Side-chain replacements in a minibinder for an allophanate hydrolase C-terminal domain-containing protein

The target was an allophanate hydrolase C-terminal domain-containing protein from Mycobacteriaceae.

Target sequence: MSEDLELVVFGAHLRGGPLSHELTDLGARWAGEITTVPRYRMSVLPTDPPKPAVTRVPDGAAGASIMGHRWLLSPRLLGLFLAALPAPMQLGKVEFDDGTWRTGFSCDASADTGPDISHYGSWPAAVAARAV

Starting binder sequence: SERPLTLEEFQQILDNQARIFRDAGNPEFARQALEVLAEVFAEILEEQEDDPEVAARFRKFLAQLRREFLAEQ

None of these binders was made or assayed, and every structure and binding effect described is a prediction.

L5R+Q17E ranked far worse than the starting design, which served as the template, the best design so far. In the template, binder L5 in the N-terminal loop lay against target R76 and L80, while Q17 in helix 1 hydrogen-bonded to target Q90 and the L82 backbone. The variant could not be placed reliably on the target. Charge repulsion near target R76 and the loss of the glutamine's hydrogen-bond donor were both plausible causes.

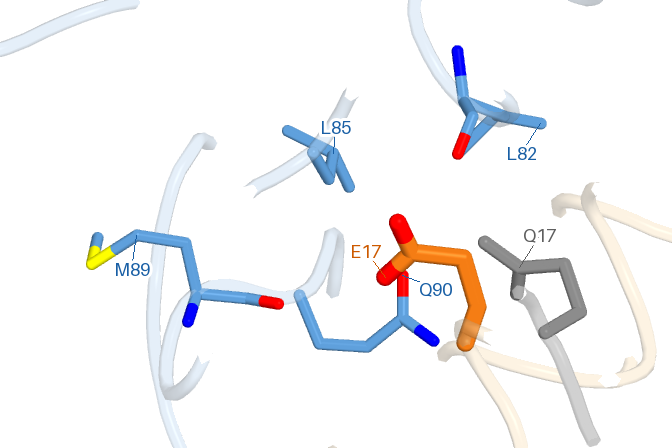
Q17E laid onto the template's pose near target L82, L85, M89 and Q90, with the old side chain gray, the new one orange and target residues blue. Each close-up shows one of several predicted models, with close polar atoms joined by dashes; only those that persist from model to model count as bonds in the text.

I20T+V36I was predicted to bind worse. In binder helix 1, the smaller threonine still met target Q90 but no longer reached L85. In helix 2, isoleucine covered the same target strand residues as valine: L91, G92, K93 and T103. Hydrogen bonds to target D108 and R76 also disappeared elsewhere. Either reduced nonpolar contact at position 20 or extra bulk at 36 could have been responsible.

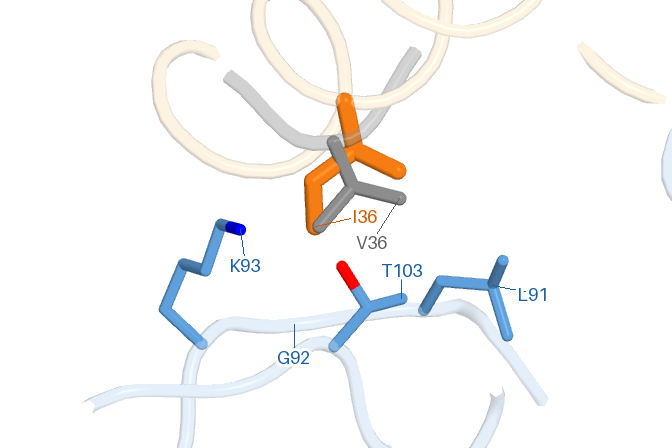
V36I beside target L91, G92, K93 and T103.

R3K+Q17V was computed to be strongly unfavorable. Binder loop residue R3 had bonded to target R76 through its backbone, which lysine could in principle also do, whereas valine could not supply the side-chain hydrogen bonds of Q17. This cast suspicion on position 17, but the replacements were not separated, and the variant had no trustworthy bound structure.

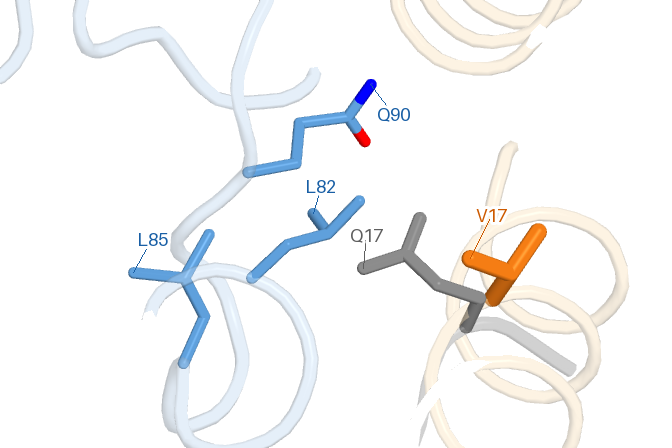
Q17V near target L82, L85 and Q90.

S1Y+L5I was expected to hurt binding. Neither serine nor tyrosine at the binder's N-terminus held a steady contact, and isoleucine rested on target R76 and L80 as leucine had. Binder E47 lost its hydrogen bond to the target R76 backbone, perhaps reflecting a small shift around the differently branched side chain.

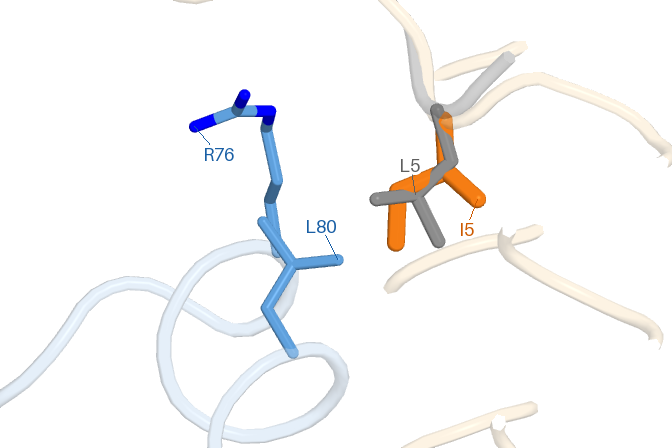
L5I beside target R76 and L80.

P4L was predicted to destabilize the complex greatly. Both residues at this binder loop position only grazed target R76, yet distant contacts vanished, including hydrogen bonds from binder Q17 to target L82 and from binder N26 to target D108. Local contacts did not explain the result. Proline restricts the backbone and may have held the loop in a useful shape.

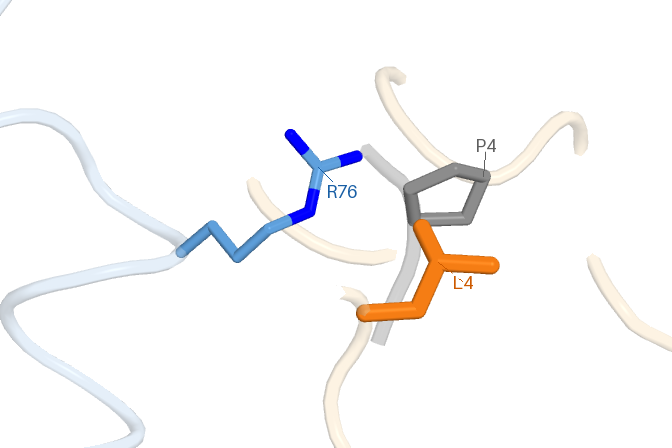
P4L near target R76.

With E35G+E43D, both in helix 2, the binder ranked far worse. Glycine gave up the contact of E35 with target K93, and the shorter aspartate kept target P75 but lost target L5. Hydrogen bonds from binder R19 and N26 also went. Both new residues favor helices less than glutamate does, so a weaker helix may have compounded the loss of reach.

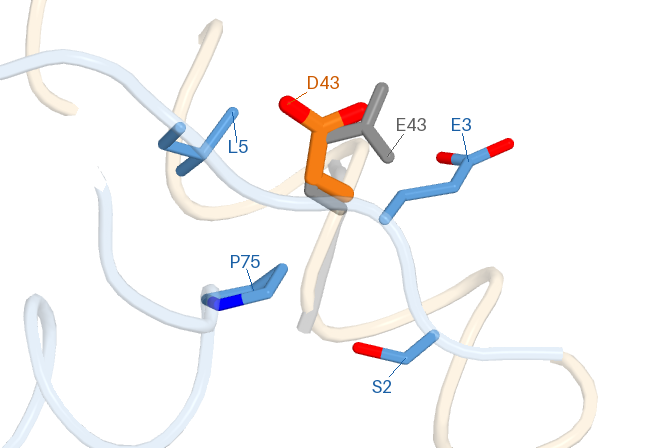
E43D with target S2, E3, L5 and P75.

R19V was computed to be unfavorable. From binder helix 1, arginine had donated a hydrogen bond to the target L85 backbone and lain against A87. Valine, short and nonpolar, made no lasting contact, and binder Q17 lost its bond to target L82. This target loop appeared to call for a long side chain with a donor at its tip.

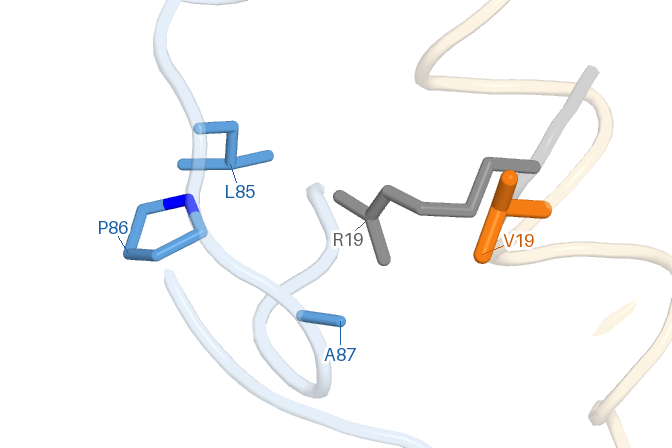
R19V beside target L85, P86 and A87.

A24G was predicted to bind better, and it became the template. In the loop between the binder's first two helices, glycine merely brushed target D108, as alanine had. The gains lay in helix 2, where binder F29, Q32 and L37 newly met target G92, K93 and L82, respectively. Glycine permits backbone angles that are difficult for alanine, and it may have eased the turn and let the helix settle.

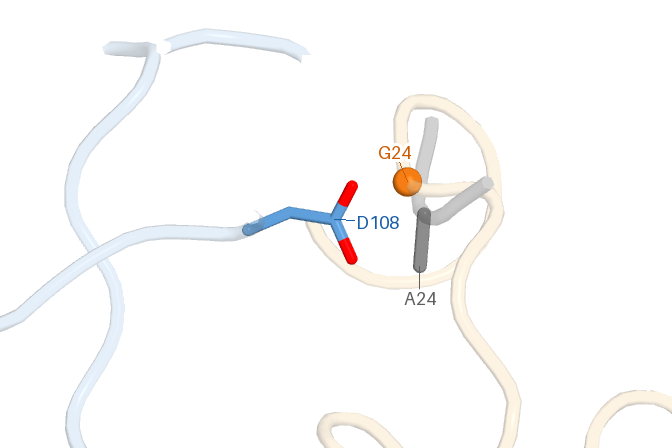
A24G near target D108.

E2P ranked about level with the new template and was not retained. Glutamate and proline alike made only glancing contact with target R76 from the binder's N-terminal loop, so there was apparently little to gain or lose.

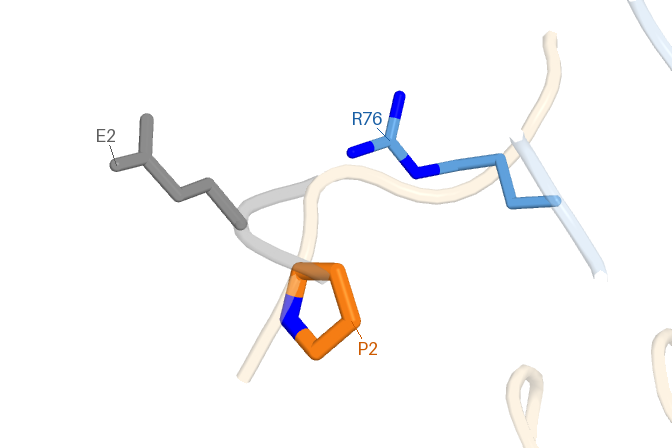
E2P near target R76.

L5M was predicted to destabilize the complex. Methionine kept the binder loop's contacts with target R76 and L80. Binder I44 gained contact with R76, but binder L37 left target L82, and binder E47 lost its bond to the R76 backbone. As in the isoleucine variant, the same neighbors were touched with a poorer result, suggesting that leucine's shape mattered as well as its nonpolar character.

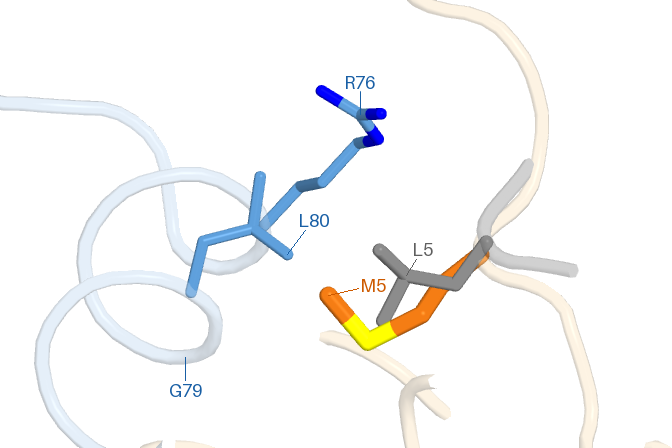
L5M beside target R76, G79 and L80.

G25K+F29S was computed to be favorable and was carried forward with A24G as the template. Binder G25 had only skimmed target D108, whereas K25 hydrogen-bonded through its backbone to D108 and S110 and leaned against S110. In helix 2, F29 had spread across target Q90, G92 and S106 through D108. The small serine kept contact with D108 and bonded to the backbone of target A109, which binder N26 now also touched. Trading aromatic bulk for hydrogen bonds may have let the binder's connecting loop fit this polar patch more closely, though neither replacement could be credited alone.

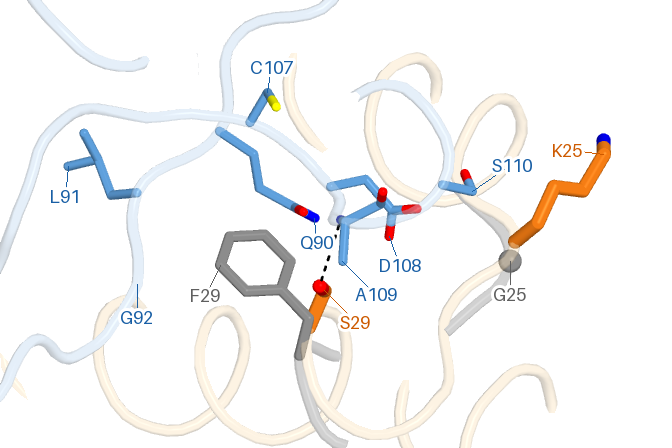
G25K+F29S with target Q90, G92, C107, D108, A109 and S110.

L5M+V36T ranked worse than this template. Methionine in the binder's N-terminal loop kept target R76 but lost L80, and threonine in helix 2 kept target L91, G92 and T103 but lost K93. Despite some new contacts elsewhere, binder L37 and V40 both parted from target L82. Looser nonpolar packing was a likely cause, and either replacement could have contributed.

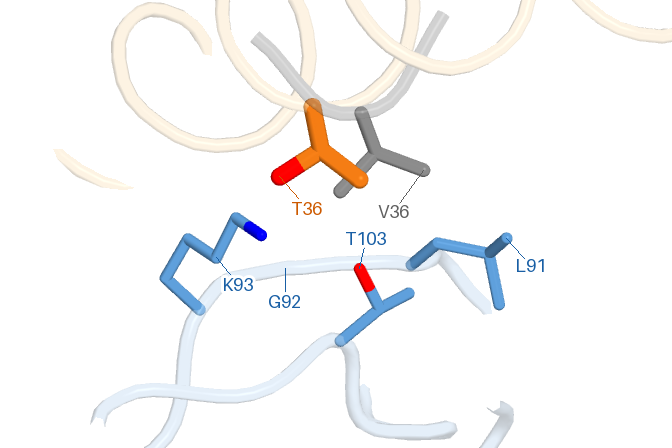
V36T beside target L91, G92, K93 and T103.

E46K was computed to be roughly neutral, leaving the template unchanged. This position in binder helix 2 scarcely reached target S2 with either side chain, and it was probably too peripheral for a charge reversal to matter.

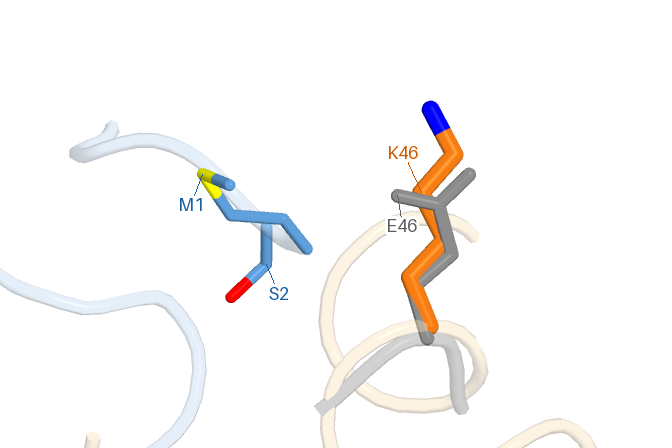
E46K near target M1 and S2.

For N26D+V36T, binding was predicted to be worse. Aspartate in the binder's connecting loop preserved the backbone hydrogen bond to target D108 and the contact with A109. Threonine retained target L91 and T103 but lost G92 and K93. Its hydroxyl may have suited this strand surface less well than valine's methyl, an inference that fitted both V36T variants. However, V36T was never tried alone, and a new negative charge near target D108 could also have hurt.

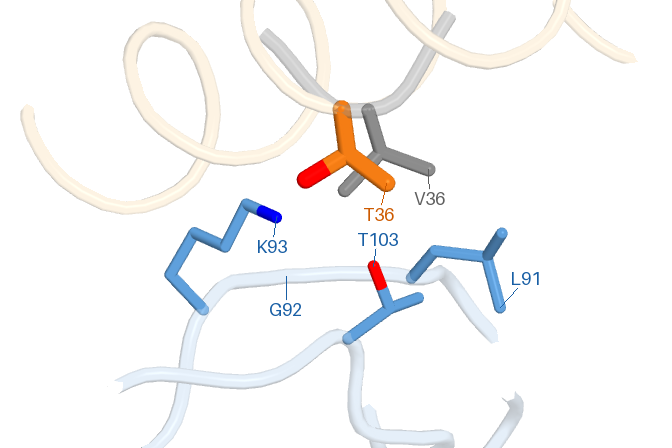
V36T with target L91, G92, K93 and T103.

E39A was expected neither to help nor to hurt appreciably, and it was not adopted. Alanine removed a salt bridge from binder helix 2 to target K93 and made no steady contact itself. Elsewhere, binder Q32 gained target G92, while K25 stopped resting against target S110. The salt bridge seemed to contribute little, as is common where water competes for surface charges.

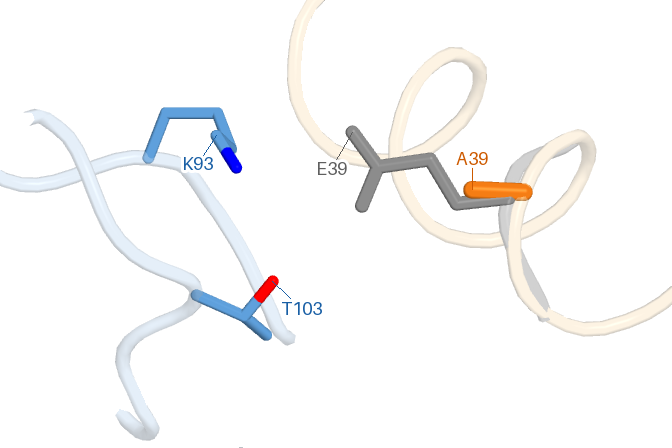
E39A near target K93 and T103.

E35L was expected to hurt binding. Glutamate in binder helix 2 had lain against target K93, but leucine found no steady partner. Binder K25 also lost its hold on target S110, and binder L37 left target L82. An acidic side chain may suit the neighboring lysine, consistent with the earlier variant containing E35G.

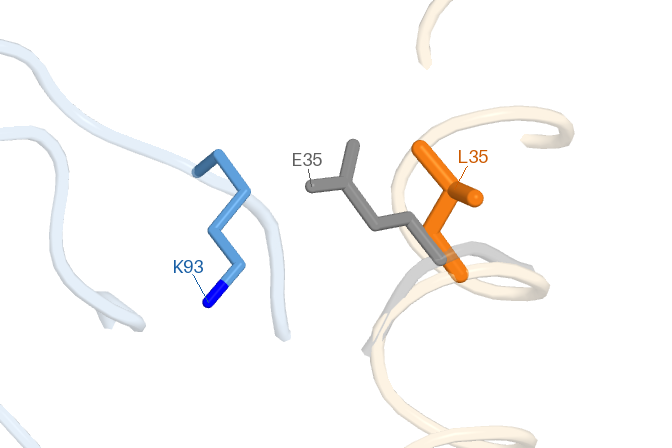
E35L near target K93.

E2D+R19F was predicted to bind far worse. In this template, binder E2 formed a salt bridge with target R76 and touched L77. Aspartate still contacted both but exchanged the salt bridge for a hydrogen bond to target S74. Phenylalanine in helix 1 lay against target A87 and P88 but could not bond to the L85 backbone. Binder I20 lost target L85 too, and connecting-loop hydrogen bonds to target D108 and S110 disappeared, although a few contacts formed elsewhere. The parallel with R19V pointed to the missing arginine without excluding a cost from E2D.

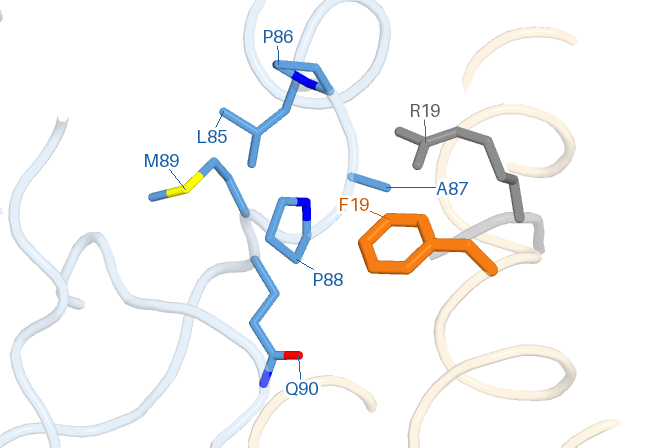
R19F beside target residues L85 through Q90.

E2P+A33H ranked about the same as the template and was not kept. Proline gave up the binder loop's salt bridge to target R76. In helix 2, where alanine had touched only target Q90, histidine also reached L91 and hydrogen-bonded to its backbone. Binder K25 lost target S110, and V36 lost target K93. Gains and losses may have cancelled, or each may have been small.

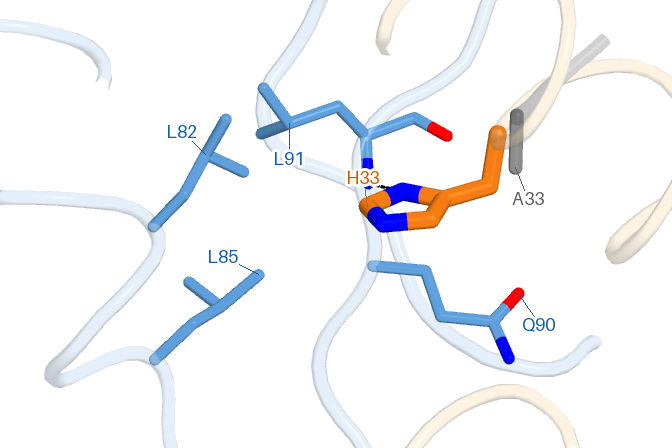
A33H with target L82, L85, Q90 and L91.

The best design overall carried A24G+G25K+F29S. It ranked far better than the starting design, and its interface was predicted with confidence.

Final binder sequence: SERPLTLEEFQQILDNQARIFRDGKNPESARQALEVLAEVFAEILEEQEDDPEVAARFRKFLAQLRREFLAEQ

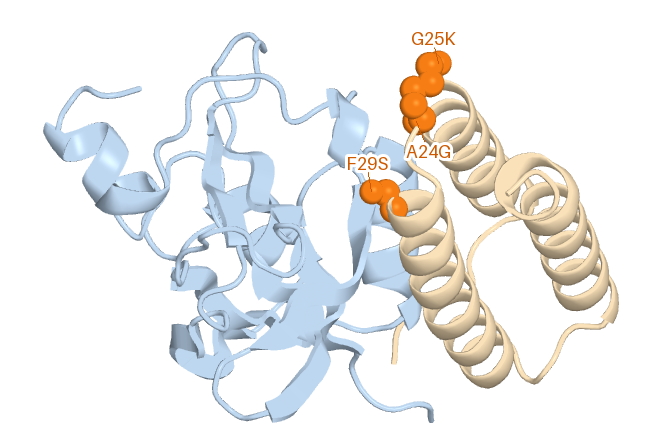
The whole final complex, with the target pale blue, the binder pale orange and the side chains that differ from the start as orange spheres.

The predictions favored a binder that combined nonpolar packing with hydrogen bonds to the target's exposed backbone. In helix 1, the donors N16, Q17 and R19 engaged the backbone between target L82 and L85, flanked by nonpolar I13 and I20. In helix 2, V36, L37, V40 and I44 covered the target's strand surface and its P75, L78 and L82, with glutamates at 35, 43 and 47 alongside. Several of these positions were never varied, so their roles rested on modelled contacts alone. The binder's loops did best with proline at 4, leucine at 5, glycine at 24, and lysine at 25 paired with serine at nearby 29, facing target D108 through S110.

The predictions disfavored nonpolar replacements for binder R19 or E35, and every variant that altered binder P4, L5, Q17 or V36, although Q17 and V36 were changed only in pairs. Binder positions 2, 33, 39 and 46 appeared more tolerant. Overall, they favored preserving loop shape, close nonpolar fit and backbone hydrogen bonds over preserving surface salt bridges.